Client: My target is a bacterial UDP-4-amino-4,6-dideoxy-N-acetyl-beta-L-altrosamine N-acetyltransferase: MPRREDCRLRPVAEDDLELVLNWRNSERIRRNMYGDHIISMEEHKAWFNRLKDDSSAVYLLFEVCQTPVGMVYFTDIDRKNSKCFWGFYLGEDNLPRGTGTILGVSGMEYAFEILQIRKLCGEAFQFNSASVKFFQKLGFAREGHFVRHVLKEGVYEDVISFALFKDCWQDRRNELERTAFHV

My starting binder is a 124-residue nanobody: QVQLVETGGGLVQPGGSLRLSCTASGFTFSDYFMNWVRQAPGKGLEWLSLILPNNQITSYADSVKGRFTISRDNAKNTLYLQMNSLQPDDTAVYFCARSEFIKVSRKLENLDHWGQGTQVTVSS

Here is the predicted structure of the unmutated complex.
Amino acid sequence: MPRREDCRLRPVAEDDLELVLNWRNSERIRRNMYGDHIISMEEHKAWFNRLKDDSSAVYLLFEVCQTPVGMVYFTDIDRKNSKCFWGFYLGEDNLPRGTGTILGVSGMEYAFEILQIRKLCGEAFQFNSASVKFFQKLGFAREGHFVRHVLKEGVYEDVISFALFKDCWQDRRNELERTAFHV
Amino acid sequence: QVQLVETGGGLVQPGGSLRLSCTASGFTFSDYFMNWVRQAPGKGLEWLSLILPNNQITSYADSVKGRFTISRDNAKNTLYLQMNSLQPDDTAVYFCARSEFIKVSRKLENLDHWGQGTQVTVSS
Repeated sequence: MPRREDCRLRPVAEDDLELVLNWRNSERIRRNMYGDHIISMEEHKAWFNRLKDDSSAVYLLFEVCQTPVGMVYFTDIDRKNSKCFWGFYLGEDNLPRGTGTILGVSGMEYAFEILQIRKLCGEAFQFNSASVKFFQKLGFAREGHFVRHVLKEGVYEDVISFALFKDCWQDRRNELERTAFHV
Repeated sequence: QVQLVETGGGLVQPGGSLRLSCTASGFTFSDYFMNWVRQAPGKGLEWLSLILPNNQITSYADSVKGRFTISRDNAKNTLYLQMNSLQPDDTAVYFCARSEFIKVSRKLENLDHWGQGTQVTVSS
């Protein structure tokens, strides 16, 4: 079980690009993303270079004992309306039980304490039952259902939208921390 | 060899403004979160604000939100704090500090190097 002092978030750096690309292109992760194609290193480097000047997005590695094990990212950061979207994944499938919950709790704290967002939004394909259940476990409320919204592997798939407000998160943050770190 | 040097402190009247600067050397400035922290007389450290390494995303404590503005110039290795609408309870030593990463719920614990501080006094 990862301990609090062993967990940290940091920006994606150039030396991480191969690792992140391999995660993103893996079937386990790619199947749950909007894009279907295998991303080339050229495309990936172009994305990383654009991030340097993009105030609407933040991409972070989640580390346990100084080893990168997952990603959390915030997109469409809207300072006027104090809202953004987020996404996250574990890069490996052999991690200790509970690592995903710690990643989620850490990402929420980053959104509400560091980015200081009012409303944190997320989306998942309806077929991604694990993510749908995980949003609910973290206290997100369902805000929408987009019927046959995105073409994936020849099928138009439904997308479920979720949101969590800062005040709702504040009411639950101690419970979420206890659940994540078993304290 | 890591150095952070704050300047721009001084005496100002209530309602006034002041701009602090922090010049960095001995490290790659653009790789780090940069922060402002203050310590009022007889009180503990209060985290005020941070700015992300490579862009304009900023965060503020409620006590200064709307009055203080953090910024950085990565080409000049300089961090700034614009302080407006100053009041006597803003009197403190102001420190700049850096952090490489974020541990959950531990803003002050993230800070690994600090400047010596600059005194700001708000008084009639």

Where does it sit?

Consultant: It covers the target's strand from C7 to P11, a helical stretch carrying E109, Y110 and I114, and neighbors such as V58 and Q116. Numbering is sequential along each chain, not an antibody scheme. Structures and outcomes here are computed: each verdict comes from a predicted interface's score, not from an experiment.

Client: What happens with T58->I and S59->T in CDR2?

Consultant: That variant is inferior to the start by the score. Originally, binder T58 hydrogen-bonds through its backbone to target R79, while binder S59 bonds to target Q116 and the backbone of I114. The variant cannot be placed reliably, so its contacts are unknown, and neither substitution can be blamed alone.

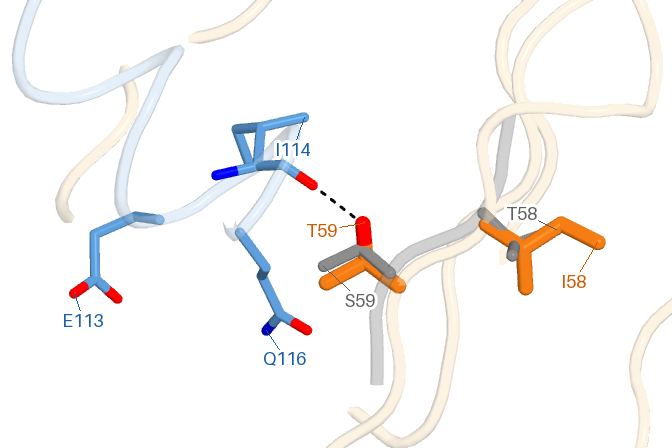
T58->I and S59->T near target E113, I114 and Q116, with old side chains gray, new ones orange and target residues blue. The close-ups each come from a single predicted structure, whose polar contacts are dashed; the description keeps to bonds found in a majority of the models.

Client: And F101->M with S105->R, in CDR3?

Consultant: By the score, this pair is also inferior. In the start, binder F101 rests against target R8, and binder S105 hydrogen-bonds to target E109. Losing an aromatic face beside arginine may be costly, but no dependable structure emerges to check that.

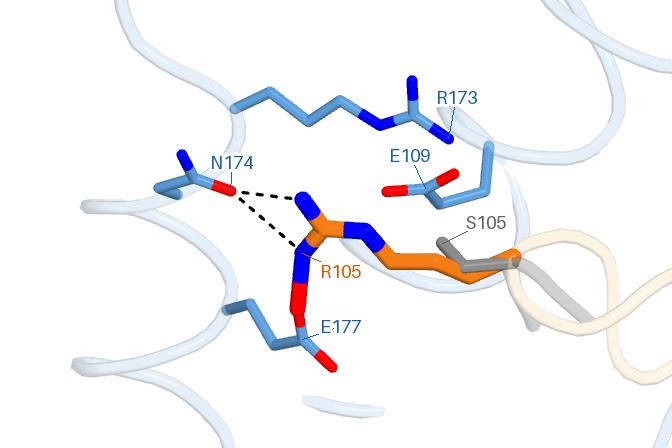
S105->R with target E109, R173, N174 and E177.

Client: How about F33->W in CDR1 with N55->V in CDR2?

Consultant: It is inferior, so the start remains the running best. Binder F33 lies against target P11, and binder N55 grazes target D54 and A57. One substitution adds bulk and the other removes a polar amide, but the binder's placement becomes uncertain and the cause stays open.

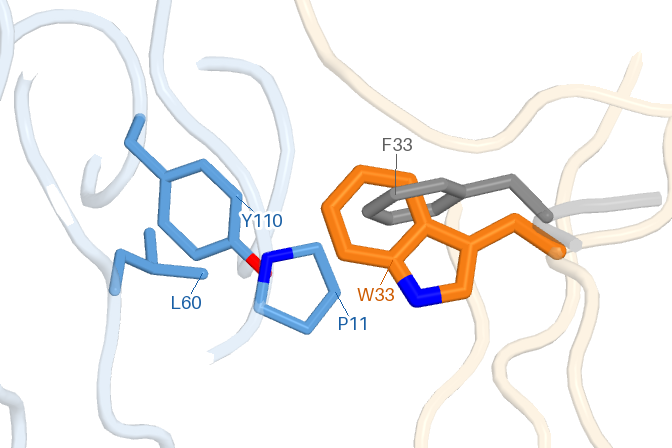
F33->W with target P11, L60 and Y110.

Client: What does N54->Q do in CDR2?

Consultant: It is superior by the score and becomes the running best. Asparagine hardly reaches target K52, whereas glutamine, one methylene longer, packs against it. That reach probably helps, even though binder K107 loses a hydrogen bond to the backbone of target E113.

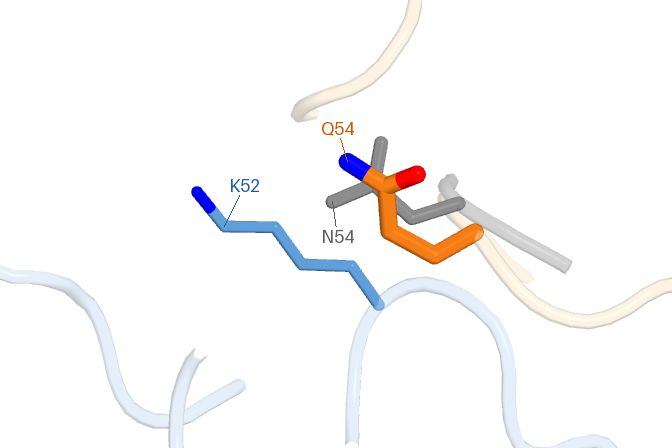
N54->Q beside target K52.

Client: Keeping that, what about K103->R in CDR3?

Consultant: The score is essentially level, so lysine stays. It only skims target E5, C7 and R8. Arginine hydrogen-bonds to the E5 backbone but brings positive charge close to R8, and the two effects may cancel.

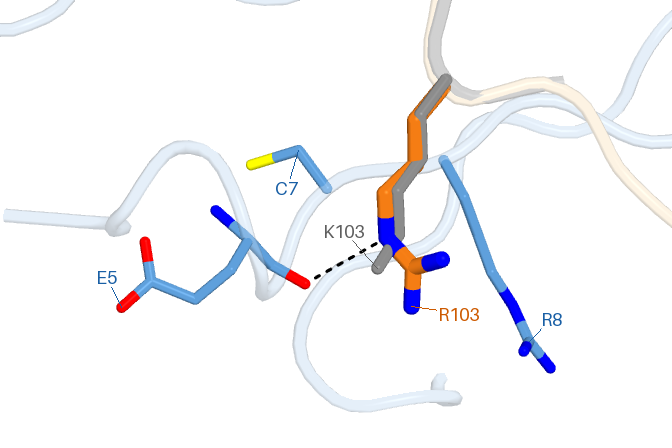
K103->R with target E5, C7 and R8.

Client: And E100->R, in the same loop?

Consultant: This variant is superior, and the running best now carries Q54 and R100. Glutamate has only marginal contact with target R10 and P11. Arginine sits close to R10, where like charges would ordinarily repel, so the contacts do not explain the gain.

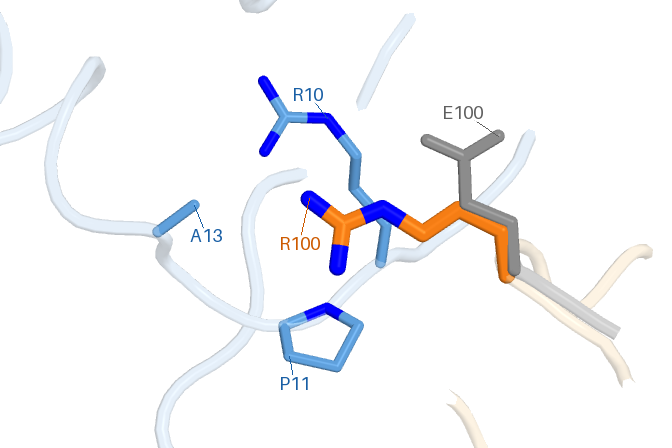
E100->R with target R10, P11 and A13.

Client: How does S59->V fare in CDR2?

Consultant: It comes out inferior by the score. Serine hydrogen-bonds to target Q116 and the I114 backbone, while valine, lacking a hydroxyl, just leans on I114. Binder Y60 also loses its backbone bond to Q116, and binder K107 its salt bridge to target E113. This spot may prefer a small, unbranched side chain, which would fit the earlier threonine variant too.

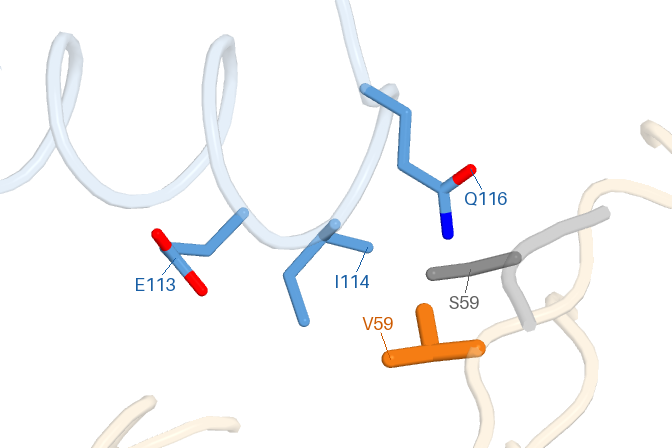
S59->V with target E113, I114 and Q116.

Client: What about P53->T, also in CDR2?

Consultant: The score makes it far inferior. Binder P53 nestles against target P11, whereas threonine holds no lasting contact, and binder S59 loses its hydrogen bond to target Q116. Proline's ring may supply both a packing surface and a restraint on the loop.

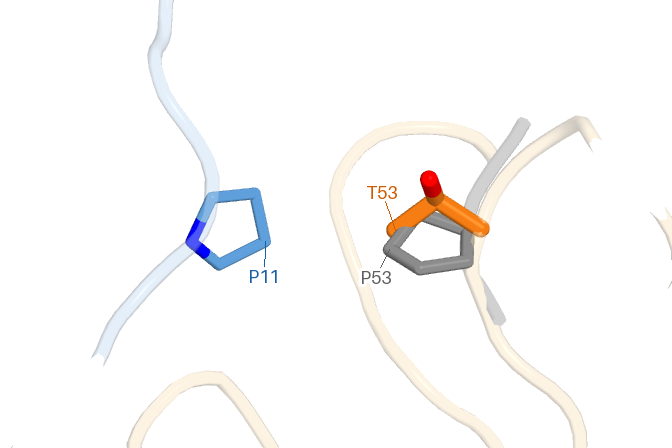
P53->T beside target P11.

Client: Suppose CDR2 takes L52->Y and N55->D?

Consultant: That is far inferior to the running best, where binder L52 packs against target V58 and binder N55 hydrogen-bonds to the backbone of target D54 and A57. Tyrosine is bulkier, and aspartate lacks asparagine's hydrogen-bond donor. Either could matter, but there is no trustworthy arrangement to inspect.

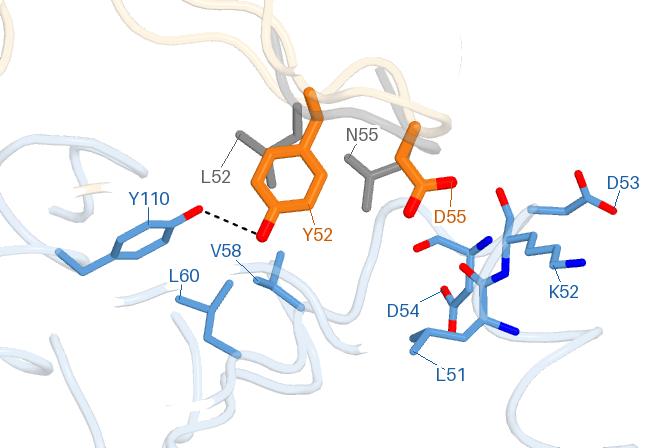
L52->Y and N55->D with target residues including D54, V58 and Y110.

Client: And Q54->E in CDR2 with F101->Q in CDR3?

Consultant: Again the variant is far inferior by the score. In the running best, binder Q54 meets target K52, and binder F101 lies against target R8 and R10. Glutamate beside lysine sounds attractive, but the prediction settles on no clear complex. Losing the ring is a plausible cause, though it is not isolated.

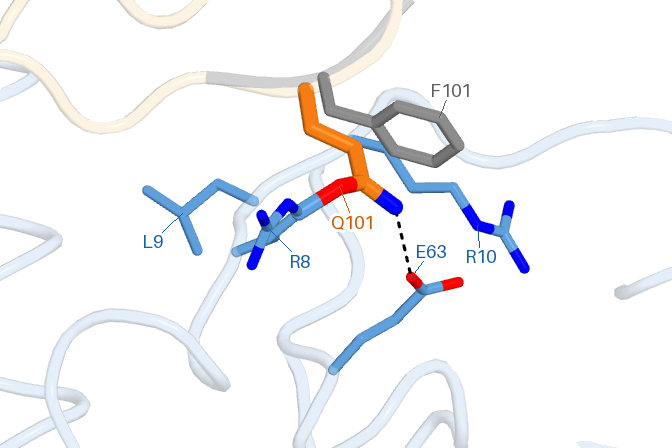
F101->Q with target R8, L9, R10 and E63.

Client: What comes of K103->D?

Consultant: It is far inferior. Where lysine makes only glancing contact, aspartate forms a salt bridge with target R4, and binder S105 gains a hydrogen bond to R4 too. Meanwhile, binder K107 loses its salt bridge to target E113. The acid may draw CDR3 into a less favorable arrangement, so a new salt bridge is no guarantee of a gain.

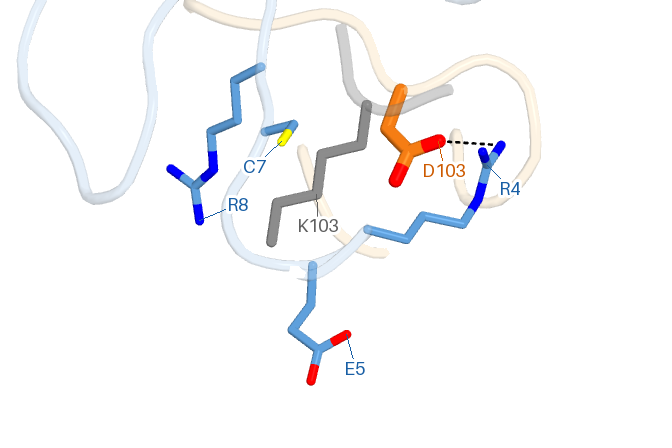
K103->D with target R4, E5, C7 and R8.

Client: And K103->V?

Consultant: By the score it is about even, and lysine is retained. Valine turns those glancing contacts into packing against target R4, E5 and R8, while binder R106 comes near the like-charged R4. Since lysine, arginine and valine perform similarly, this position seems not to need positive charge, although it tolerates aspartate poorly.

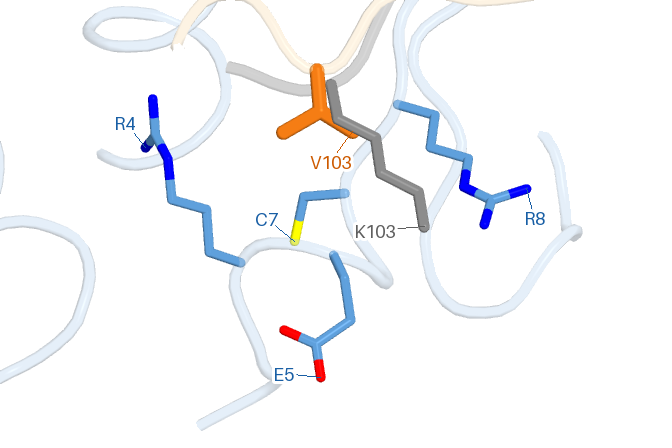
K103->V with target R4, E5, C7 and R8.

Client: What about S105->R with K107->N in CDR3?

Consultant: The pair is superior by the score, and both join the running best. Binder S105 only brushes target E109 at this stage. Arginine bonds to E109 through its backbone, packs against target R173 and E177, hydrogen-bonds to N174 and forms a salt bridge with E177.

Those gains may outweigh the like charge of R173 and two losses: binder N107 gives up lysine's salt bridge to target E113, and binder S59 its hydrogen bond to target Q116. Still, credit belongs to the pair, since S105->R never appears alone and its earlier pairing with F101->M is inferior.

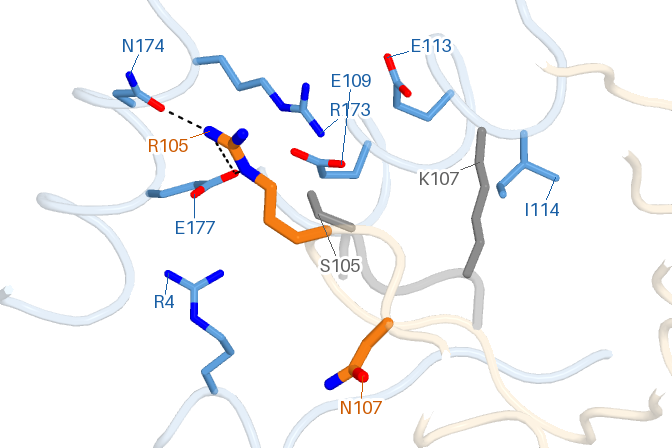
S105->R and K107->N with target residues including E109, E113, R173, N174 and E177.

Client: How does L52->F compare, in CDR2?

Consultant: It is inferior, so leucine stays. Leucine touches target V58, and phenylalanine adds target Y110, I114 and L115. More hydrophobic contact does not help here. Perhaps an aromatic ring is too bulky, which would also fit the tyrosine variant.

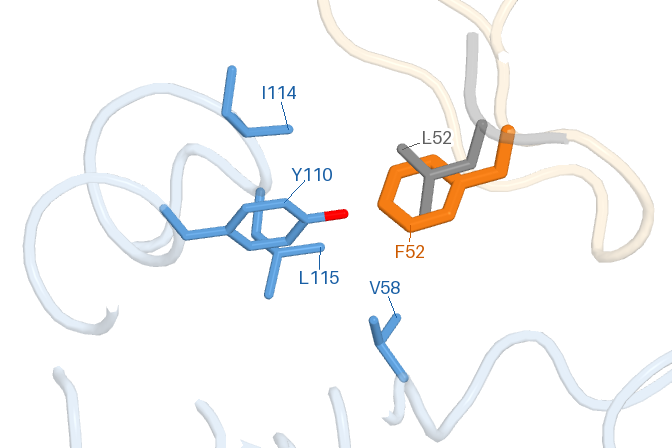
L52->F with target V58, Y110, I114 and L115.

Client: And L52->F together with R100->E?

Consultant: That combination is far inferior by the score. Phenylalanine again spreads from target V58 onto Y110 and I114, while glutamate scarcely reaches target R10 and P11. Binder R105 gains a salt bridge to target E109, but binder K103 loses the hydrogen bond to the target's E5 backbone and the R8 packing it has in the running best. The drop exceeds that of L52->F alone, supporting arginine at position 100.

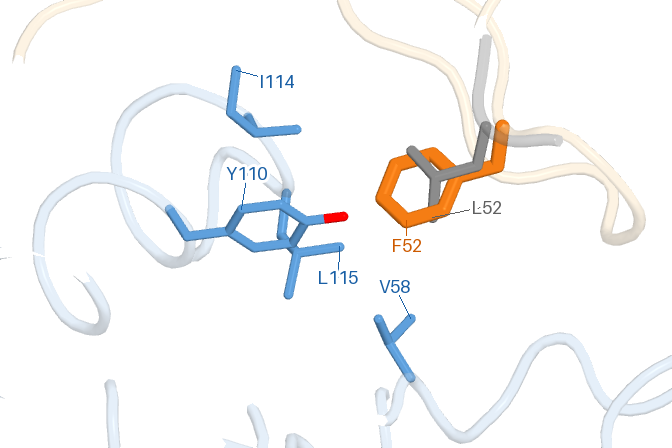
L52->F in the paired variant, with target V58, Y110, I114 and L115.

Client: What if P53->M accompanies R100->E?

Consultant: The result is far inferior. It replaces the proline against target P11 and the arginine near target R10, and leaves no credible docking geometry. This variant alone cannot apportion the loss.

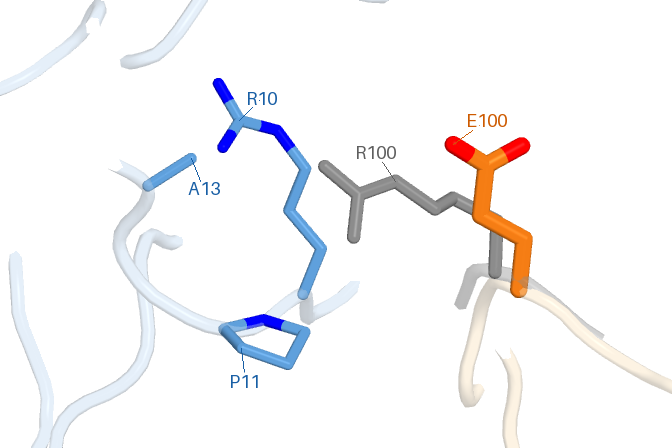
R100->E with target R10, P11 and A13.

Client: And P53->M by itself?

Consultant: By the score, that too is far inferior. Methionine keeps the contact with target P11, but binder L52 comes off target V58, and binder R106 approaches the like-charged target R4. Alongside the threonine result, this suggests that proline matters for loop shape as well as contact.

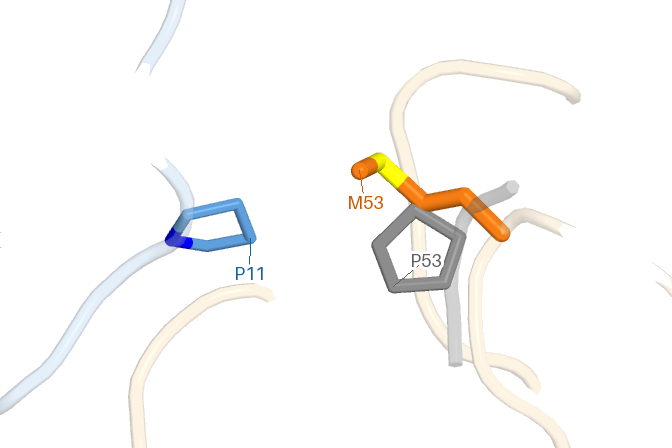
P53->M beside target P11.

Client: Which design is best overall?

Consultant: The one carrying N54->Q, E100->R, S105->R and K107->N, which is far superior to the start by the score and has a confidently predicted interface: QVQLVETGGGLVQPGGSLRLSCTASGFTFSDYFMNWVRQAPGKGLEWLSLILPQNQITSYADSVKGRFTISRDNAKNTLYLQMNSLQPDDTAVYFCARSRFIKVRRNLENLDHWGQGTQVTVSS

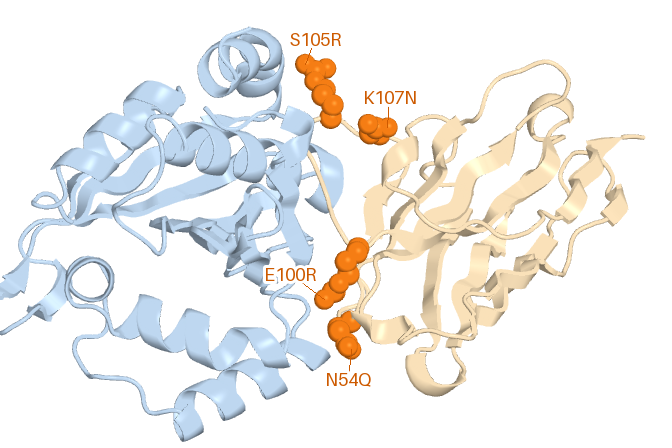
The whole final complex, with the target pale blue, the binder pale orange and side chains that differ from the start as orange spheres.

Client: So what does this target want from a binder?

Consultant: The predictions favor a CDR3 that spans the target's strand and helices. Binder I102 pairs backbone to backbone with target L9 and packs against Y110 and I114, binder F101 lays its ring against target R8 and R10, and binder V104 meets target S106, E109, E177 and F181. Arginine is favored at binder position 105, reaching target N174 and E177, at least alongside N107. It also beats glutamate at 100, for reasons the contacts leave unclear.

In CDR2, the predictions favor leucine at 52 against target V58, proline at 53 against target P11, glutamine at 54 reaching target K52, and a small serine at 59 beside target I114 and Q116. Binder F33, L50 and I57 add hydrophobic packing, while N55 and Y60 add hydrogen bonds.

They disfavor an aromatic ring at binder position 52, threonine or methionine at 53, valine at 59 and aspartate at 103, even where the substitution keeps or adds contacts.